Q: The target is an HD-GYP domain-containing protein from an Omnitrophica bacterium: MNKNNSEEHKISFKDKRTLMELVHALAKTVKAKDRYTQKHSELMSRVAVELAKALRLESSEIETVRLGALLHDLGKIGIDESILLKPGKLTSKEYEMIKQHPRIGAEIIQTVHTLKDVIPLIRFHHERYDGTGYLKGLKGKEIPIGARIIGIADVYQALRSDRPYRKAYSKKEALEIIKEGAGKQFDPVMVEIFLKIAQNSLL

The starting minibinder is: MRRGDYPPTRYPVQLLSYRYNPDTDTYTIILMDDGDEVYEFEAPASLVPPDRDPTDDELIDLFEAWLAAQ

The two are predicted to dock like this:
Amino acid sequence: MNKNNSEEHKISFKDKRTLMELVHALAKTVKAKDRYTQKHSELMSRVAVELAKALRLESSEIETVRLGALLHDLGKIGIDESILLKPGKLTSKEYEMIKQHPRIGAEIIQTVHTLKDVIPLIRFHHERYDGTGYLKGLKGKEIPIGARIIGIADVYQALRSDRPYRKAYSKKEALEIIKEGAGKQFDPVMVEIFLKIAQNSLL
Amino acid sequence: MRRGDYPPTRYPVQLLSYRYNPDTDTYTIILMDDGDEVYEFEAPASLVPPDRDPTDDELIDLFEAWLAAQ
């Protein structure tokens, strides 16, 4: 009976710290290329972790969610800047190229063994609970639990941020929008839990 | 209040939600795009089918027409 694979894959404390520093550096590189502020990924990852804790995920799964949140848009590094930064409406062909960023991000990290559990979170972070997302059209619980968490956190943080064309939504307004997406874009059970923890001081 | 002056959408939008507002006889329609931009607008109930749920495409078309009028 084979008992040794977990020991072969353990990371020392120093190696784990180095991995996290590299993950943050990669996240900064993507943000420099995208129109989001550097703070968005960090703030969004905090929201995702708090929801993961409220869902009682194990500590290793919570860490996977945190890494997935930081790296979810990594694949944008593989998108032509002329398309990624284009002002105004994208053509259908340009949009199809941008829709590949979950796949590209997953492929970038697929050889990094210590990040293997992050791959599905990146690959599926644009799936919608109702099955109308991309690239695979996963529905409901077919979507990895961490990707469902990240989806809520990403939208909530975007709603709570100022944009060039609109002011941030208040917490109450943002939570009402999240609630209305339950069963459509968002996992309805996770929305219910998110509403409770956000109202009680999380954000 | 409308949530500000939205630019032409950069990405295709998808429907997030809609609801009927009985006090104003309007629908509030909320849409999102892949850039995490959220769009909110109100439409008179007369523009939404009275006897069935509207399709996502009908609400998206209504939004795009409204946006072009801004």
């Amino acid at each position: 009976m084979n008992k040794n694979n977990s020991e072969e894959h353990k990371i020392s404390f120093k190696d784990k710290r180095t991995l996290m520093e590299l993950v943050h550096a990669l996240a900064k590189t993507v943000k420099a290329k995208d129109r989001y502020t550097q703070k968005h990924s960090e703030l969004m990852s905090r929201v995702a972790v708090e929801l993961a804790k409220a869902l009682r995920l194990e500590s290793s799964e919570i860490e996977t969610v945190r890494l997935g949140a930081l790296l979810h848009d990594l694949g944008k590094i593989g998108i032509d800047e002329s398309i990624l930064l284009k002002p105004g409406k994208l053509t259908s062909k340009e949009y199809e190229m941008i829709k590949q960023h979950p796949r590209i991000g997953a492929e970038i990290i697929q050889t990094v063994h210590t990040l293997k559990d992050v791959i599905p979170l990146i690959r599926f972070h644009h799936e919608r609970y109702d099955g109308t997302g991309y690239l695979k059209g996963l529905k409901g619980k077919e979507i990895p639990i961490g990707a469902r968490i990240i989806g809520i956190a990403d939208v909530y943080q975007a709603l709570r941020s100022d944009r060039p064309y609109r002011k941030a939504y208040s917490k109450k307004e943002a939570l009402e929008i999240i609630k209305e997406g339950a069963g459509k874009q968002f996992d309805p059970v996770m929305v219910e839990i998110f509403l409770k923890i956000a109202q009680n001081s999380l954000l | 209040m409308r949530r500000g002056d939205y630019p032409p959408t950069r990405y295709p939008v998808q429907l997030l939600s809609y609801r009927y507002n009985p006090d104003t006889d309007t629908y509030t329609i909320i849409l999102m795009d892949d850039g995490d931009e959220v769009y909110e607008f109100e439409a008179p109930a007369s523009l939404v089918p009275p006897d069935r749920d509207p399709t996502d495409d009908e609400l998206i078309d209504l939004f795009e027409a409204w946006l072009a009028a801004q």

A: All structures and effects described here come from comparing computed models of the complex, not from measurements.

Q: What do the binder mutations D36Y, on the third strand, and D56E, in the helix, do?

A: Together they are predicted to be strongly beneficial, giving the best design so far. Binder D36 hydrogen-bonded to target Y36 but sat near the like-charged D154. Tyrosine removes that charge, packs against target T37, H40 and A158, and hydrogen-bonds to H72 and D73. Where D56 had no steady partner, the longer glutamate reaches target Y95 and K99. The pose shifts, and neither mutation can take sole credit.

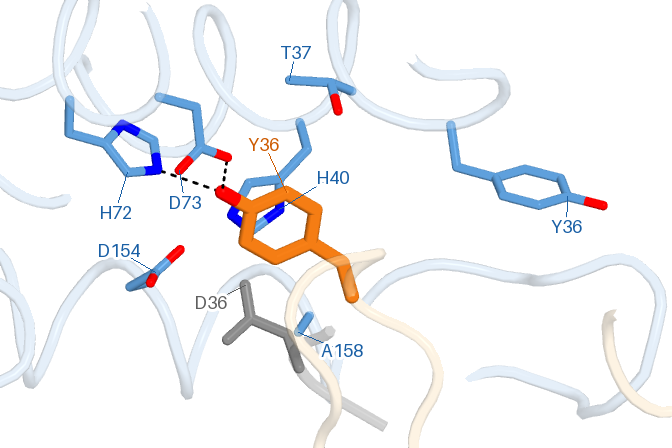
D36Y, old side chain gray and new orange, with target T37, H40, H72, D73 and D154 in blue. Throughout, dashed lines are the polar contacts of just the one model drawn; a bond that most other predictions lack is treated as absent in the text.

Q: With both kept, what about T9L and P12G in the binder's opening loop?

A: The pair is computed to be very unfavorable. Leucine trades threonine's hydrogen bond to the target K86 backbone for a backbone bond with K89. Glycine loses proline's packing on target Y95, I98 and K99 and probably loosens the loop. The binder also shifts.

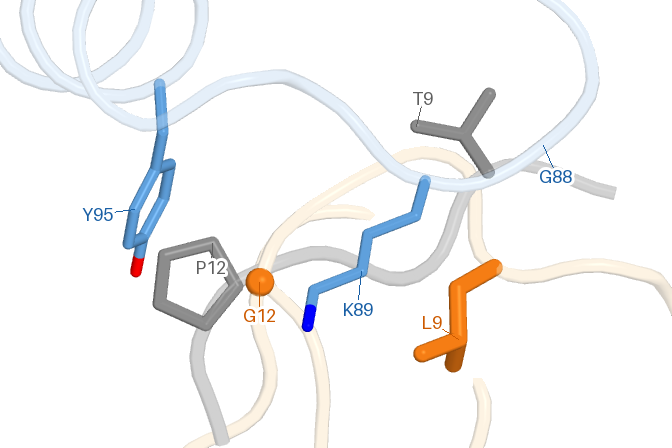
T9L and P12G near target G88, K89 and Y95, old binder overlaid on the new pose.

Q: And L16M and Y18R on the first strand, with E64K in the helix?

A: This variant is predicted to be harmful. Methionine keeps target I177 but exchanges V155 for F186, and the pose moves. Binder Y18 only grazed the target, and arginine finds no steady partner. Lysine loses E64's contact with target K89, perhaps through repulsion.

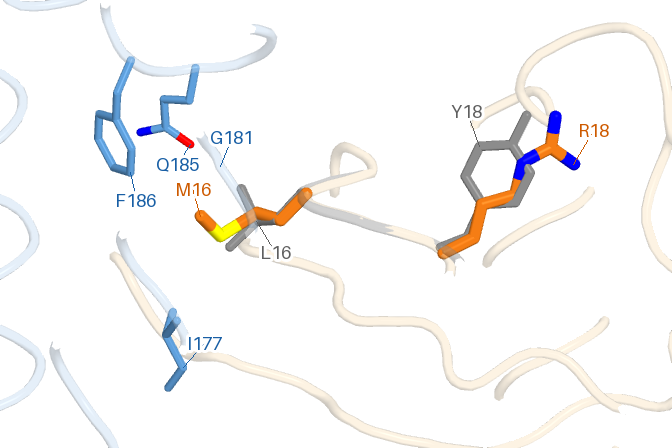
L16M and Y18R with target I177 and F186, old binder overlaid on the new pose.

Q: How do R10Q, P12L and L15F fare?

A: The predicted effect is strongly deleterious. Glutamine leaves target G88 and K89 for L85 and K86. Leucine retains target Y95 and K99 but loses I98, so a greasy side chain may not replace proline's shape. Phenylalanine preserves the backbone bond to target R128.

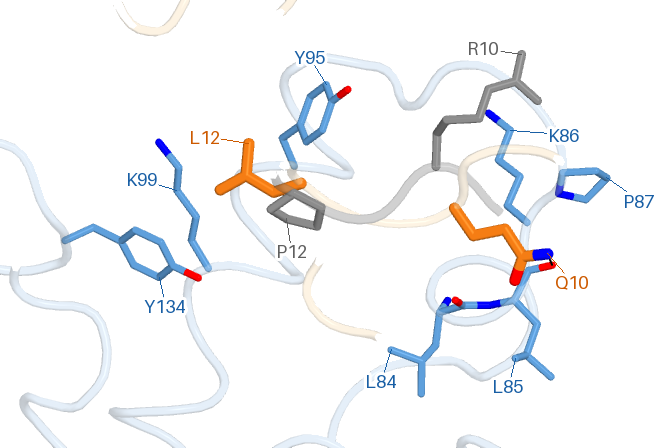
R10Q and P12L beside target L85, K86, Y95 and K99.

Q: What about the loop mutations P12K, V13L and G35Q?

A: They are predicted to be very harmful, with no reliable pose to inspect. Lysine would put positive charge near target K99. Binder V13 and G35 previously made backbone hydrogen bonds to target Y95 and R163, which larger side chains might disturb.

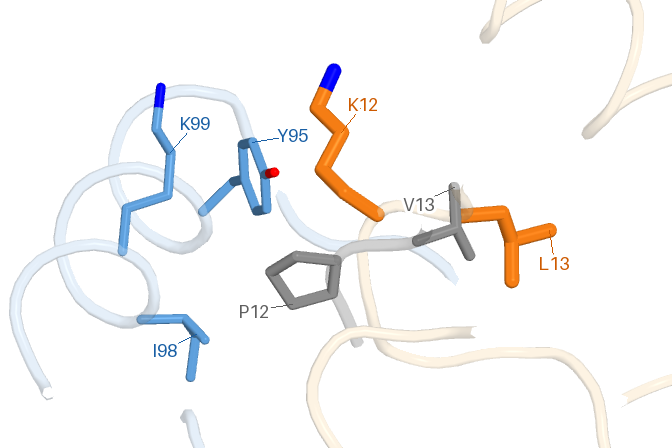
P12K and V13L with target Y95, I98 and K99.

Q: Suppose P8I, R10F and R19I are combined?

A: That is computed to be highly unfavorable. Binder P8 rested on target P87, and both P8 and R10 made backbone bonds with G88. Those contacts fade, though phenylalanine still touches G88. On the first strand, isoleucine cannot replace R19's salt bridge to target E180.

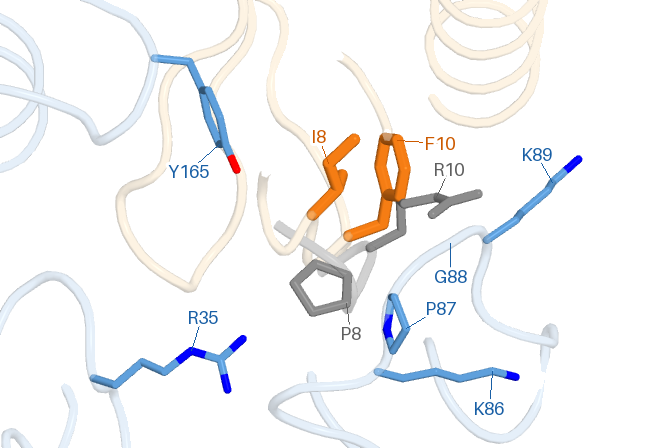
R10F and P8I near target K86, P87, G88 and K89.

Q: What follows from L16Q, Y36F and E37K on the strands?

A: The prediction is deleterious. Glutamine leaves the hydrophobic target residues V155 and I177. Phenylalanine lacks the hydroxyl for bonding to target H72 and D73, and lies against D154, V155 and A158 in a shifted pose. Lysine forfeits E37's salt bridge to target R163.

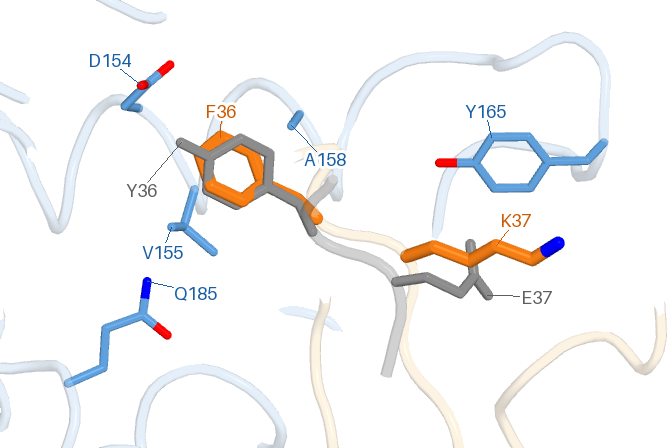
Y36F and E37K with target D154, V155, A158 and Y165, old binder overlaid on the new pose.

Q: What if Y6L accompanies T9L and P12G?

A: The trio is predicted to be very harmful. Binder L6 scarcely reaches target Y165, where tyrosine packed. L9 again bonds to the target K89 backbone, G12 loses proline's packing, and the pose moves.

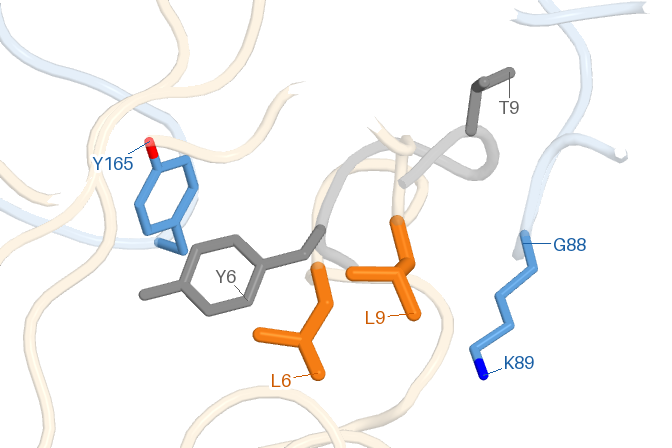
T9L and Y6L near target G88, K89 and Y165, old binder overlaid on the new pose.

Q: And Y6T, V13S and Y18R?

A: These are computed to be unfavorable. Threonine loses target Y165. Serine hydrogen-bonds to target Y95, as valine's backbone did, but binder P12 slips off that ring. Arginine gains a backbone bond to target E180 while bringing positive charge near K184.

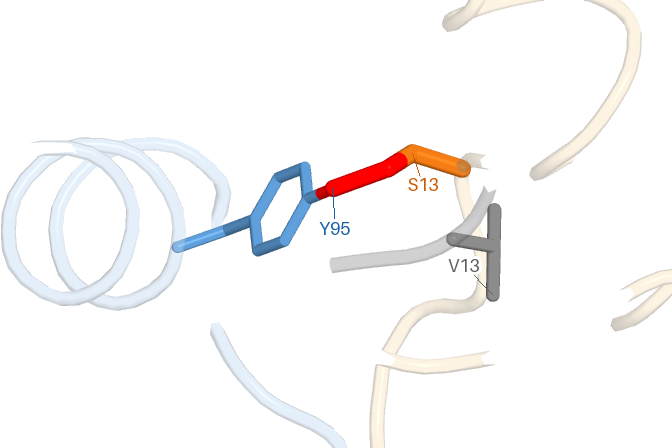
V13S beside target Y95.

Q: How about L16T, E37Q and the loop mutation D53M?

A: A harmful effect is predicted. Threonine seems too small to pack on target V155 and I177 as leucine did. Neutral glutamine loses the bridge to target R163. Methionine removes a like charge near target D130, but also D53's bridge to K184.

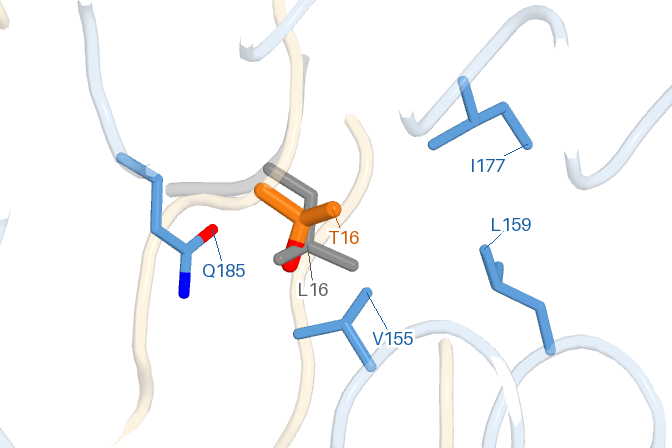
L16T with target V155, L159 and I177.

Q: What do R2V, I30M and E37V do?

A: They are predicted to be strongly deleterious. Binder R2 had little contact to lose, and methionine on the second strand keeps target I177. The clearest change is at position 37, where valine trades target R163 for Y165 and the neighbouring binder G35 and V38 lose backbone bonds.

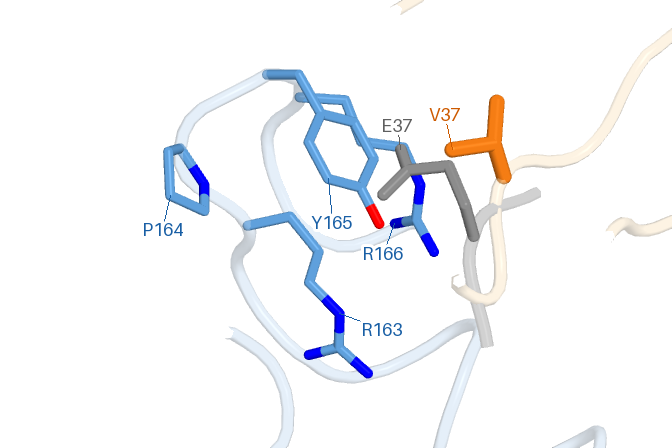
E37V near target R163, Y165 and R166.

Q: What about Y6L and P12G with the reversion E56D?

A: The combination is computed to be very unfavorable, and its pose is uncertain. Binder Y6 contacted target Y165, while P12 and E56 both engaged Y95 and K99. Glycine and the shorter aspartate plausibly weaken that shared patch together.

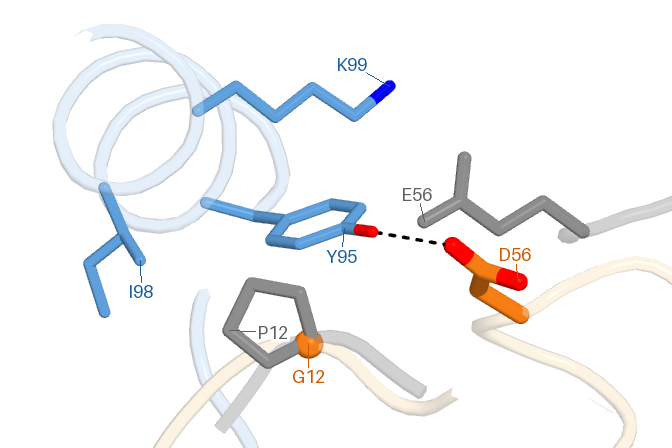
E56D and P12G with target Y95, I98 and K99.

Q: And the loop mutations T9I and D34E, with F63Y in the helix?

A: This variant is predicted to be beneficial and becomes the best design so far. Binder D34 hydrogen-bonded to target H126 and Y134. Glutamate instead forms a salt bridge with K76 and packs on I98, despite the nearby negative D73. Isoleucine swaps threonine's bond to target K86 for a backbone bond with G88. Position 63 has no steady contact either way. The new bridge may help, but no variant isolates it.

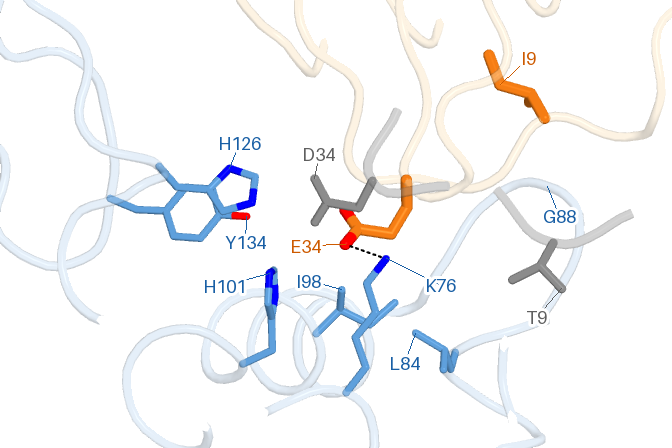
D34E and T9I with target K76, G88, I98, H126 and Y134.

Q: With those three retained, what do Y11L and I30G do?

A: They are predicted to be severely harmful, leaving no dependable pose. Binder Y11 lay along target G88, K89 and L90, and I30 against Y169 and I177. Smaller residues probably strip packing from both patches, and glycine may destabilize the strand.

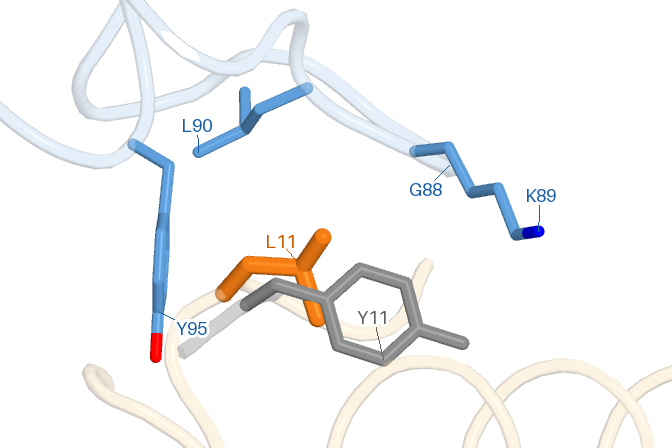
Y11L beside target G88, K89 and L90.

Q: How about L15M and E56Y?

A: The computed effect is unfavorable. Position 15 only brushes the target with either residue. Tyrosine loses glutamate's contacts with target Y95 and K99, making that the likelier cause.

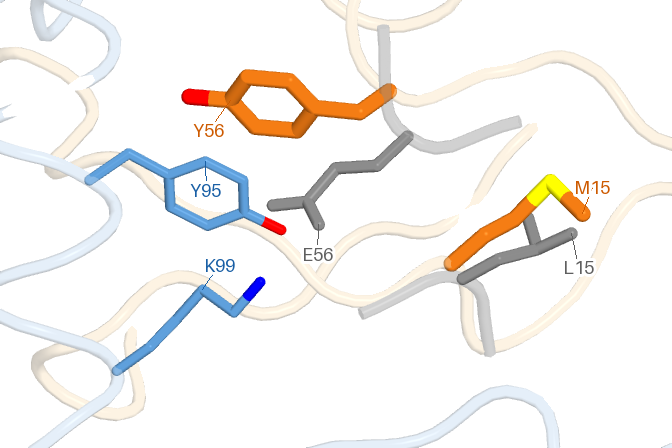
E56Y and L15M with target Y95 and K99.

Q: And R19Y, E37K and E40M on the strands?

A: The set is predicted to be highly deleterious, and the binder cannot be placed reliably. It removes the charges that paired with target E176, E180 and R163, plus the glutamate that hydrogen-bonded to Y169.

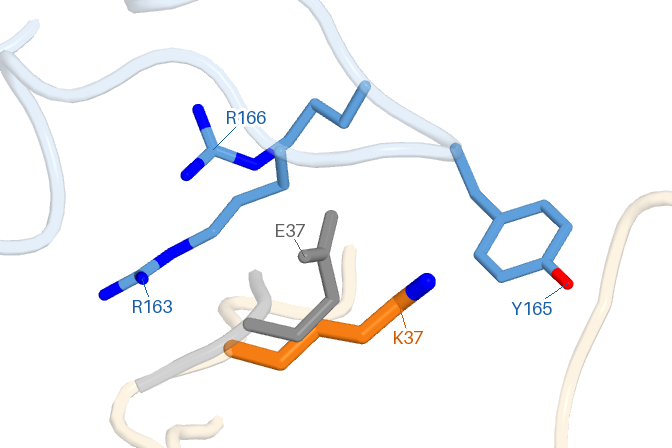
E37K near target R163, Y165 and R166.

Q: Which design is best overall?

A: The one carrying T9I, D34E, D36Y, D56E and F63Y, predicted to be far more favorable than the start: MRRGDYPPIRYPVQLLSYRYNPDTDTYTIILMDEGYEVYEFEAPASLVPPDRDPTEDELIDLYEAWLAAQ

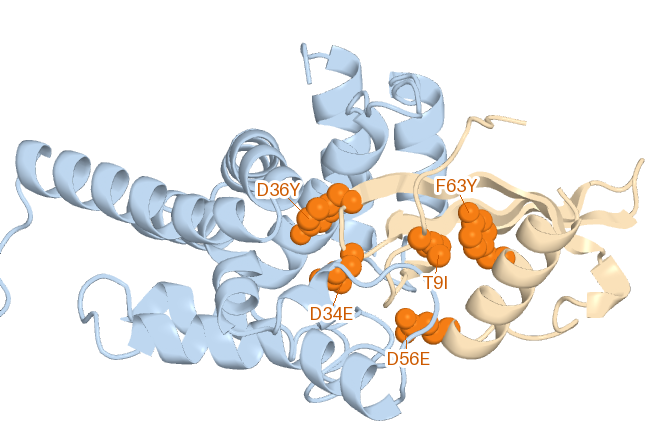
The final complex, target pale blue and binder pale orange, with mutated side chains as orange spheres.

Q: What does this target want from a binder?

A: Since mutations came in groups, individual preferences are inferences. The predictions favor tyrosine at binder position 36, packing and hydrogen-bonding around target H40, H72 and D73. They favor P8, Y11 and P12 against the target surface from P87 to K99, and hydrophobic L16 and I30 against V155, L159, Y169 and I177.

They also favor complementary charges: binder E34 with target K76, E37 with R163, D53 with K184, E56 with K99, and R19 with E176 and E180. They disfavor replacing P12, making position 16 polar, shrinking the packing residues, and neutralizing or reversing those charges.